Interviewer: The target is a putative Se/S carrier protein-like domain-containing protein from Eubacteriales, possibly just one domain of it.

Its sequence is: MEYYYAGVEIRSHAFILERRLKDEGIKCEITYMPRELMTDLCNLGVRFQHENLRKAIDIIRHLGLPGCKLYKEVVTPDRLYYYDIHV

The starting minibinder, 91 residues long, is: NSEEKSEEALANLVRDALEALRRKGFPPEDLEQAREPLTNLLIRLFVDGPVEVTRETASAATRKELRKSVPDISEKRLDRFVQIFVDFLFN

How does it sit on the target?

Designer: The structures and binding effects here are all computational predictions, with no experimental measurement behind them. In the binder's first helix, S2 hydrogen-bonds to target K22 and rests against E29, K5 forms a salt bridge with E29, and S6 and N12 hydrogen-bond to target E18 and Y32. Binder A9 and L10 lie against target F15, and L13 against R11.

From the second helix, binder F46 covers target S12 and F15, while nearby G49 makes a backbone hydrogen bond to target R19. In the fourth helix, binder F88 and L89 use their backbones to bond to target R11 and S12, and F90 leans on S12.

Interviewer: What happens with L45→A, F88→L and N91→P together?

Designer: That variant is predicted to be severely damaging. Originally, binder L45 grazes target R19, F88 lies against R11, and N91 brushes E9, I10 and R11. Afterwards the binder has no reliable placement. Two hydrophobic side chains shrink and proline restricts the backbone, but the blame can't be assigned to any one edit.

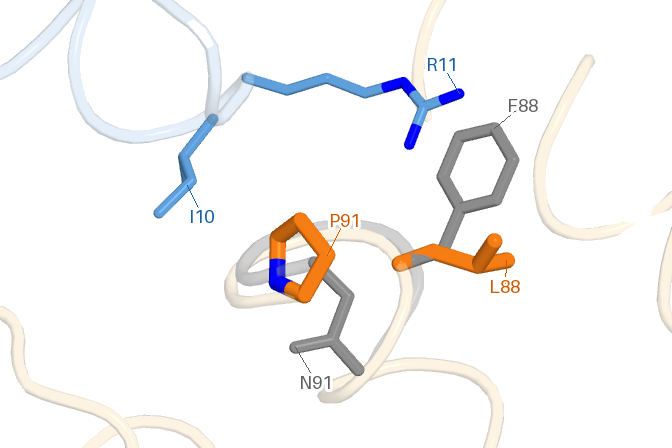
N91→P and F88→L near target I10 and R11, laid onto the earlier design's pose, with old side chains gray, new ones orange and target residues blue. These views use one predicted model apiece and draw its polar contacts as dashes; only those that persist from model to model count as bonds in the text.

Interviewer: And F46→Y, in the second helix?

Designer: It ranks far lower. Phenylalanine covers target S12 and F15, whereas with tyrosine no dependable complex emerges. The only addition is a hydroxyl, so I infer that this spot lacks room for it or a polar partner to satisfy it.

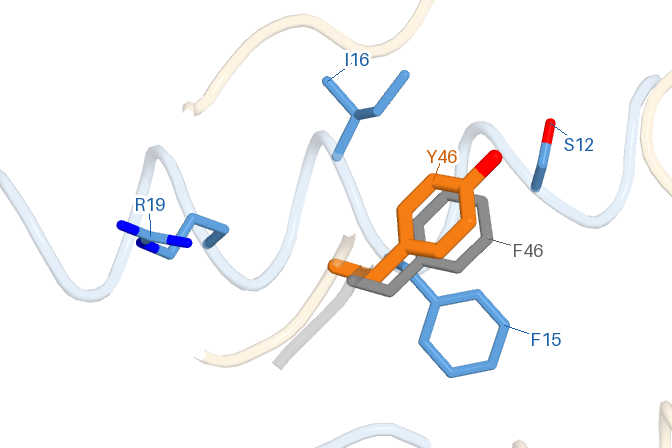
F46→Y with target S12, F15, I16 and R19.

Interviewer: What does F90→E do?

Designer: It comes out far behind in the prediction. The binder's ring lies against target S12, and with glutamate the docking becomes uncertain. Replacing a broad nonpolar surface with a charge that prefers water probably costs important packing.

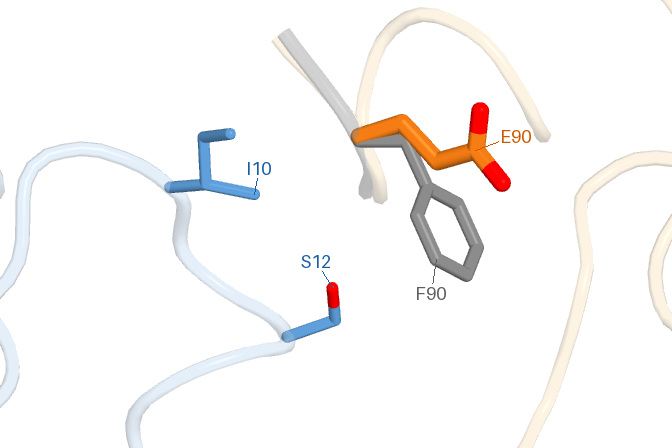
F90→E, laid onto the earlier design's pose, with target I10 and S12.

Interviewer: How about F88→W?

Designer: Tryptophan is greatly inferior by the score. Binder F88 both lies against target R11 and bonds to it through the backbone, and the variant can't be placed with confidence. The larger ring may not fit while keeping that backbone in position.

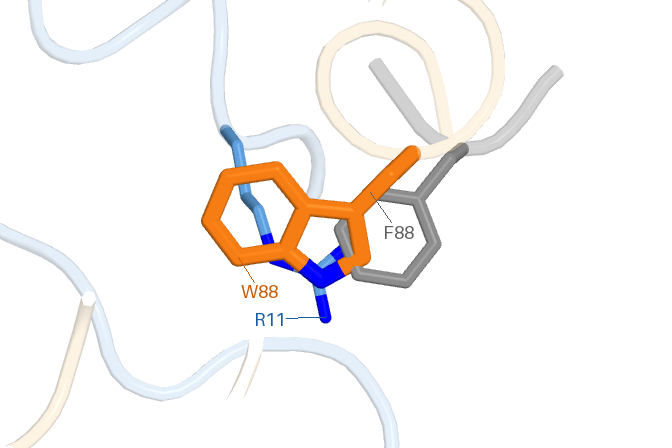
F88→W beside target R11.

Interviewer: Back at position 46, what about F46→I?

Designer: This variant ranks much worse. The fit against target S12 and F15 gives way to an unresolved binding mode. Isoleucine is hydrophobic, but it is shorter and branches near the backbone, so it probably can't reproduce the flat face of the ring.

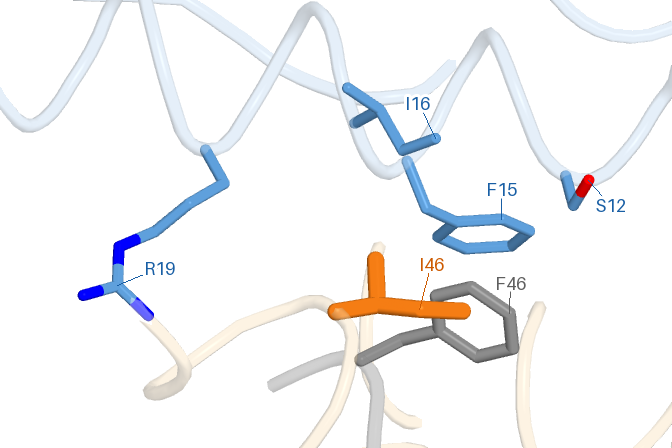
F46→I with target S12, F15, I16 and R19.

Interviewer: And F46→M?

Designer: Methionine, too, is predicted to be very damaging. It is long and flexible, yet no trustworthy arrangement replaces the contacts with target S12 and F15. Together with tyrosine and isoleucine, this suggests the site needs phenylalanine's particular shape as well as its nonpolar character.

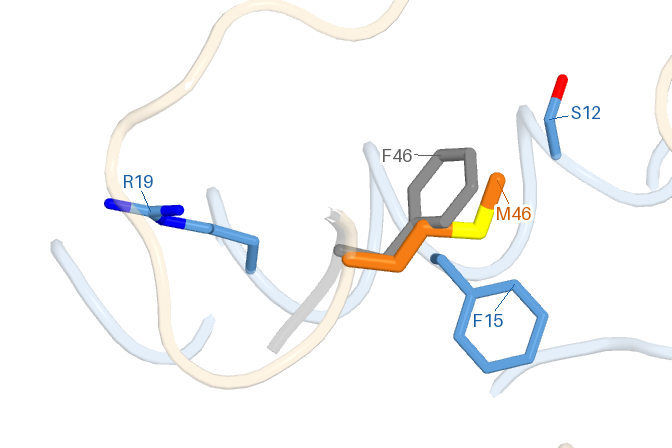
F46→M with target S12, F15 and R19.

Interviewer: Suppose L13→K, F46→Y and V51→I are combined?

Designer: The combination ranks far lower. Beforehand, binder L13 lies against target R11, F46 against S12 and F15, and V51 skims R19. Afterwards the model finds no convincing position for the binder. F46→Y does that alone, so we learn little about the other two edits.

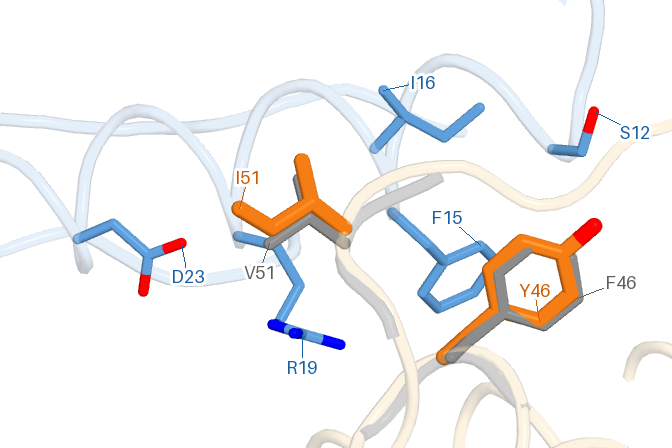
F46→Y and V51→I, laid onto the earlier design's pose, with target S12, F15, I16, R19 and D23.

Interviewer: What about V86→I, in the fourth helix?

Designer: It comes out ahead of the starting design in the prediction and is carried forward. Neither residue makes a lasting contact with the target, so the contacts don't explain the gain. The extra carbon might steady the helix that presents binder residues 88 to 90, but that is conjecture.

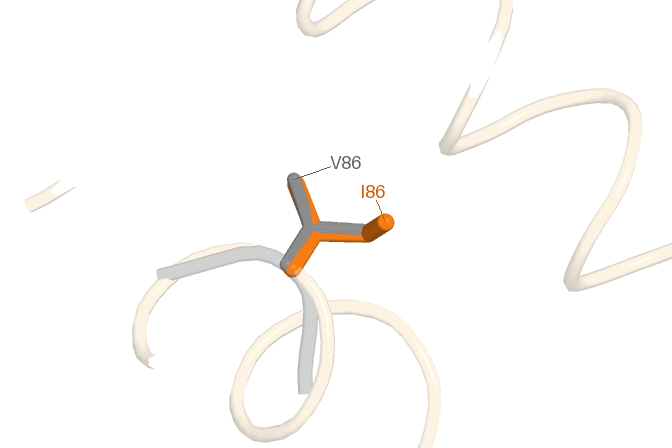
V86→I, with no target residue close enough to be drawn.

Interviewer: With I86 in place, what does S6→T do?

Designer: It is predicted to be advantageous, making this the best design so far. Serine hydrogen-bonds to target E18. Threonine keeps that bond and also nestles against target F15, E18 and I30, while binder F46 gains a backbone hydrogen bond to R19. The added methyl seems to fill a partly nonpolar niche without sacrificing the hydroxyl.

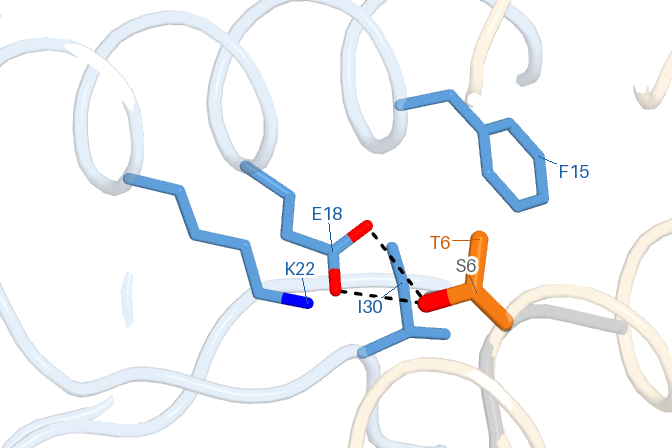
S6→T with target F15, E18, K22 and I30.

Interviewer: And S2→V, at the start of that helix?

Designer: Valine ranks much worse than the best design so far. Serine hydrogen-bonds to target K22 and touches E29. Valine touches both but cannot make the side-chain bond. A nonpolar group between two charged residues is probably a poor exchange for a hydroxyl.

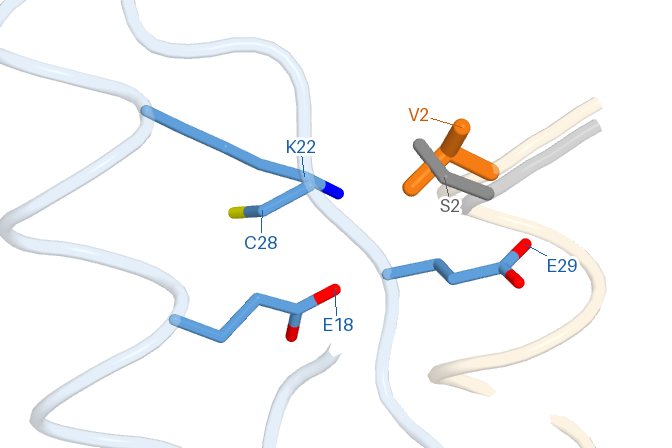
S2→V with target E18, K22, C28 and E29.

Interviewer: How does L10→M fare?

Designer: It is inferior by the score. Both side chains meet target F15, but with methionine, binder L13 loses a contact it has with F15 in the best design so far, and F90 loses its contact with S12. Leucine's branched shape may help hold the surrounding packing together.

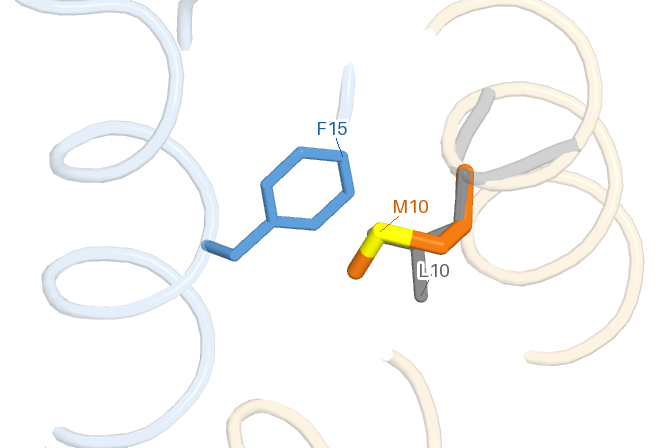
L10→M against target F15.

Interviewer: What about the same exchange one turn along, L13→M?

Designer: That edit is predicted to be tolerated, with no real gain, so leucine stays. Methionine lies against target R11 and F15 just as leucine does. This position appears less particular about shape than position 10.

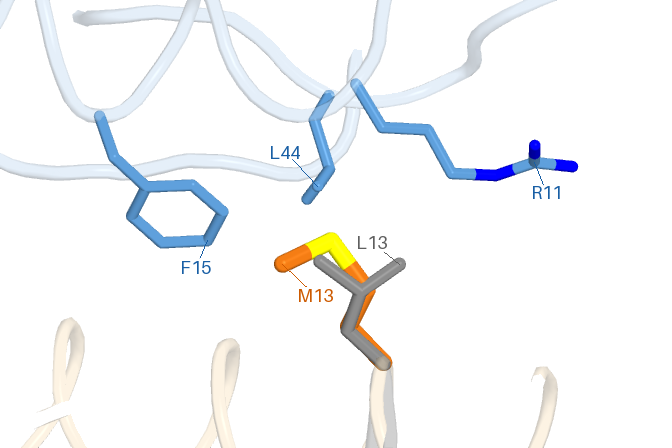
L13→M with target R11, F15 and L44.

Interviewer: What happens with F90→L?

Designer: The variant falls far behind in the prediction. Leucine only grazes target S12, and the backbone bond from binder F88 to target R11 disappears, as does the backbone-to-backbone bond between L89 and S12. Binder A9 gains contact with target L44, and D16 gains a salt bridge with R11, but these evidently don't compensate. I infer that a large ring at 90 helps seat the neighbouring backbone.

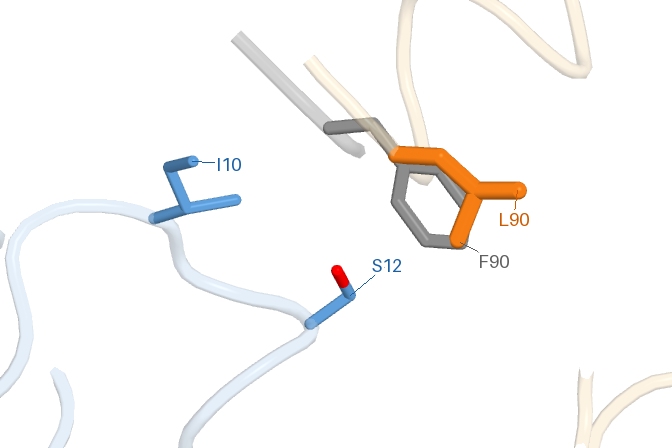
F90→L with target I10 and S12.

Interviewer: And S2→N?

Designer: Asparagine ranks lower. It keeps the contact with target E29, but hydrogen-bonds to the backbone of C28 instead of to K22. The drop is smaller than with valine, which suggests that polarity helps. Both replacements give up the K22 bond, which serine seems well sized to make.

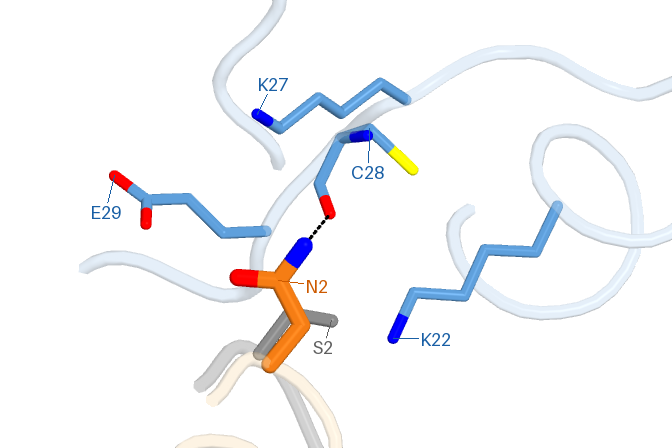
S2→N with target K22, K27, C28 and E29.

Interviewer: How about F90→W?

Designer: It is about level by the score and isn't kept. Tryptophan preserves the contact with target S12 and also reaches I10, without a predicted benefit. Set beside glutamate and leucine, it supports the idea that this position needs a large aromatic side chain.

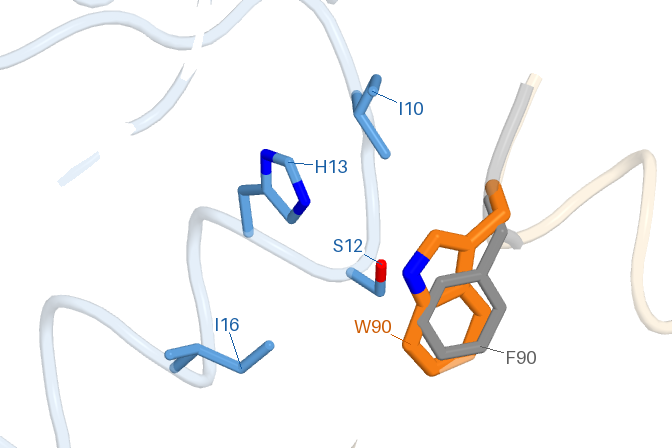
F90→W with target I10, S12, H13 and I16.

Interviewer: What does V53→Y do, in a binder loop?

Designer: It is predicted to be strongly damaging. Valine and tyrosine each just skim target I16, but elsewhere binder F46 loses its backbone bond to R19, and F90 its contact with S12. The bulky ring may disturb the binder's own packing and shift those residues, though the local contact doesn't show how.

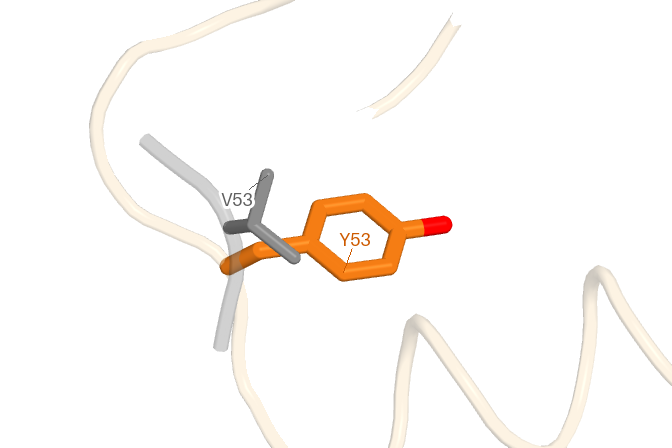
V53→Y, with no target residue near enough to be drawn.

Interviewer: And L89→F?

Designer: The ranking is essentially unchanged, so leucine remains. Either residue makes the same backbone hydrogen bonds to target S12, which may be why the side chain can vary. Elsewhere, binder L13 gains contact with target L44, while the bonds from N12 to target Y32 and from F46 to target R19 are lost.

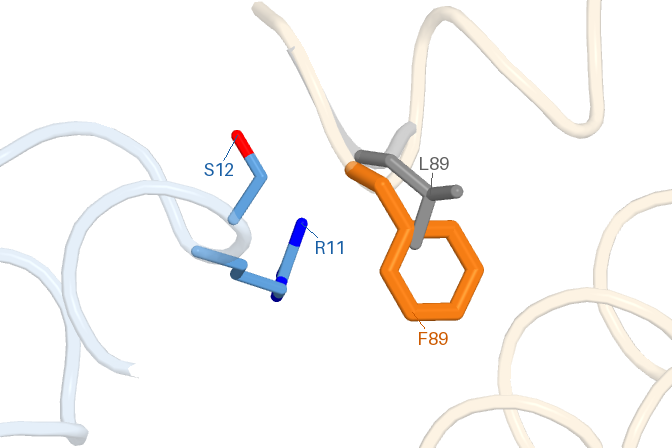
L89→F with target R11 and S12.

Interviewer: What about E3→R, L13→T and D30→L together?

Designer: This variant ranks higher, and all three edits are carried forward. Binder position 3 only brushes target K22, before and after. Threonine at 13 just grazes target R11, F15 and L44, where leucine rested against the first two. Position 30, in the second helix, stays out of regular contact. Binder S2 gains a hydrogen bond to the backbone of target C28 and loses its contact with E29. These changes don't clearly explain the gain, and no single edit can take the credit.

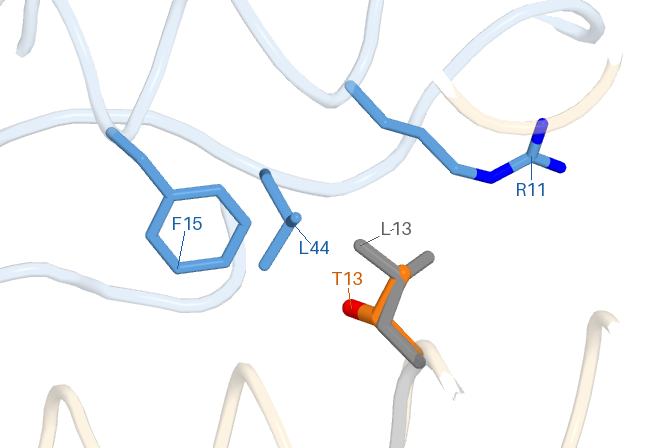
L13→T with target R11, F15 and L44.

Interviewer: On that design, what does N91→R do?

Designer: It is predicted to be tolerated, ranking about the same, and isn't adopted. Asparagine at the binder's tip brushes target I10, and arginine brushes E9 and I10. No salt bridge with E9 appears, so the added charge probably contributes little.

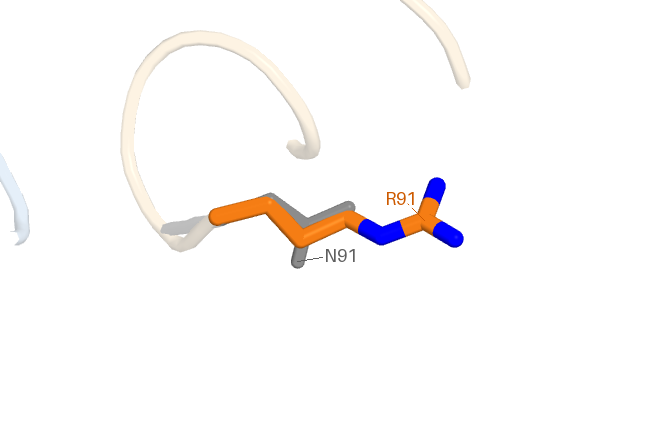
N91→R, with no target residue close enough to be drawn.

Interviewer: Which design is best overall?

Designer: The one carrying E3→R, S6→T, L13→T, D30→L and V86→I. It ranks far better than the start and its interface is modelled with confidence, though whether it really binds is unknown.

Its sequence is: NSREKTEEALANTVRDALEALRRKGFPPELLEQAREPLTNLLIRLFVDGPVEVTRETASAATRKELRKSVPDISEKRLDRFVQIFIDFLFN

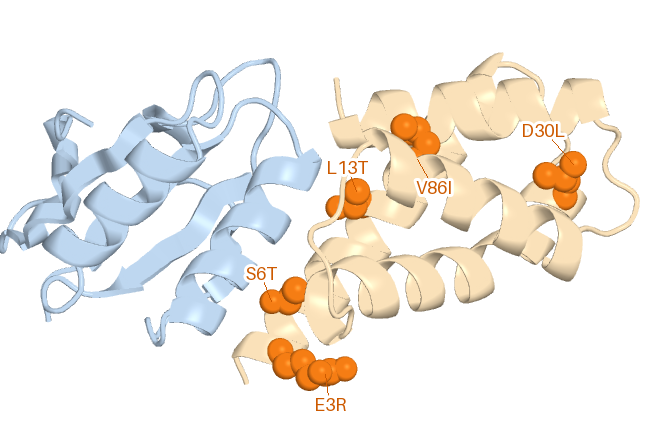
The whole final complex, with the target pale blue, the binder pale orange and the side chains that differ from the start as orange spheres.

Interviewer: So what does this target want from a binder?

Designer: The predictions favor close nonpolar packing around target F15, supplied by binder A9, L10 and F46, with F46 also meeting S12 and I16. Phenylalanine at 46 and leucine at 10 outrank the replacements tried.

Beside that patch, they favor small hydroxyl-bearing residues. Binder T6 bonds to target E18 while touching F15 and I30, and S2 bonds to K22 and the C28 backbone. The salt bridge from binder K5 to target E29 and the bond from N12 to target Y32 are also present, though neither position is varied here.

Backbone hydrogen bonds hold the rest of the modelled interface, from binder F46, V47 and G49 to target R19, and from F88 and L89 to target R11 and S12. There the predictions favor phenylalanine at 88 and a large aromatic at 90, with more freedom at 89 and 91, as at 13 in the first helix. Isoleucine is preferred to valine at 86, away from the target.

They argue against replacing F46, enlarging F88, putting a smaller or acidic residue at 90, giving up the bond to target K22, or adding a bulky ring at 53. An extra contact alone is no sign of improvement, and the clearest gain at the interface comes from adding one methyl while keeping an existing hydrogen bond.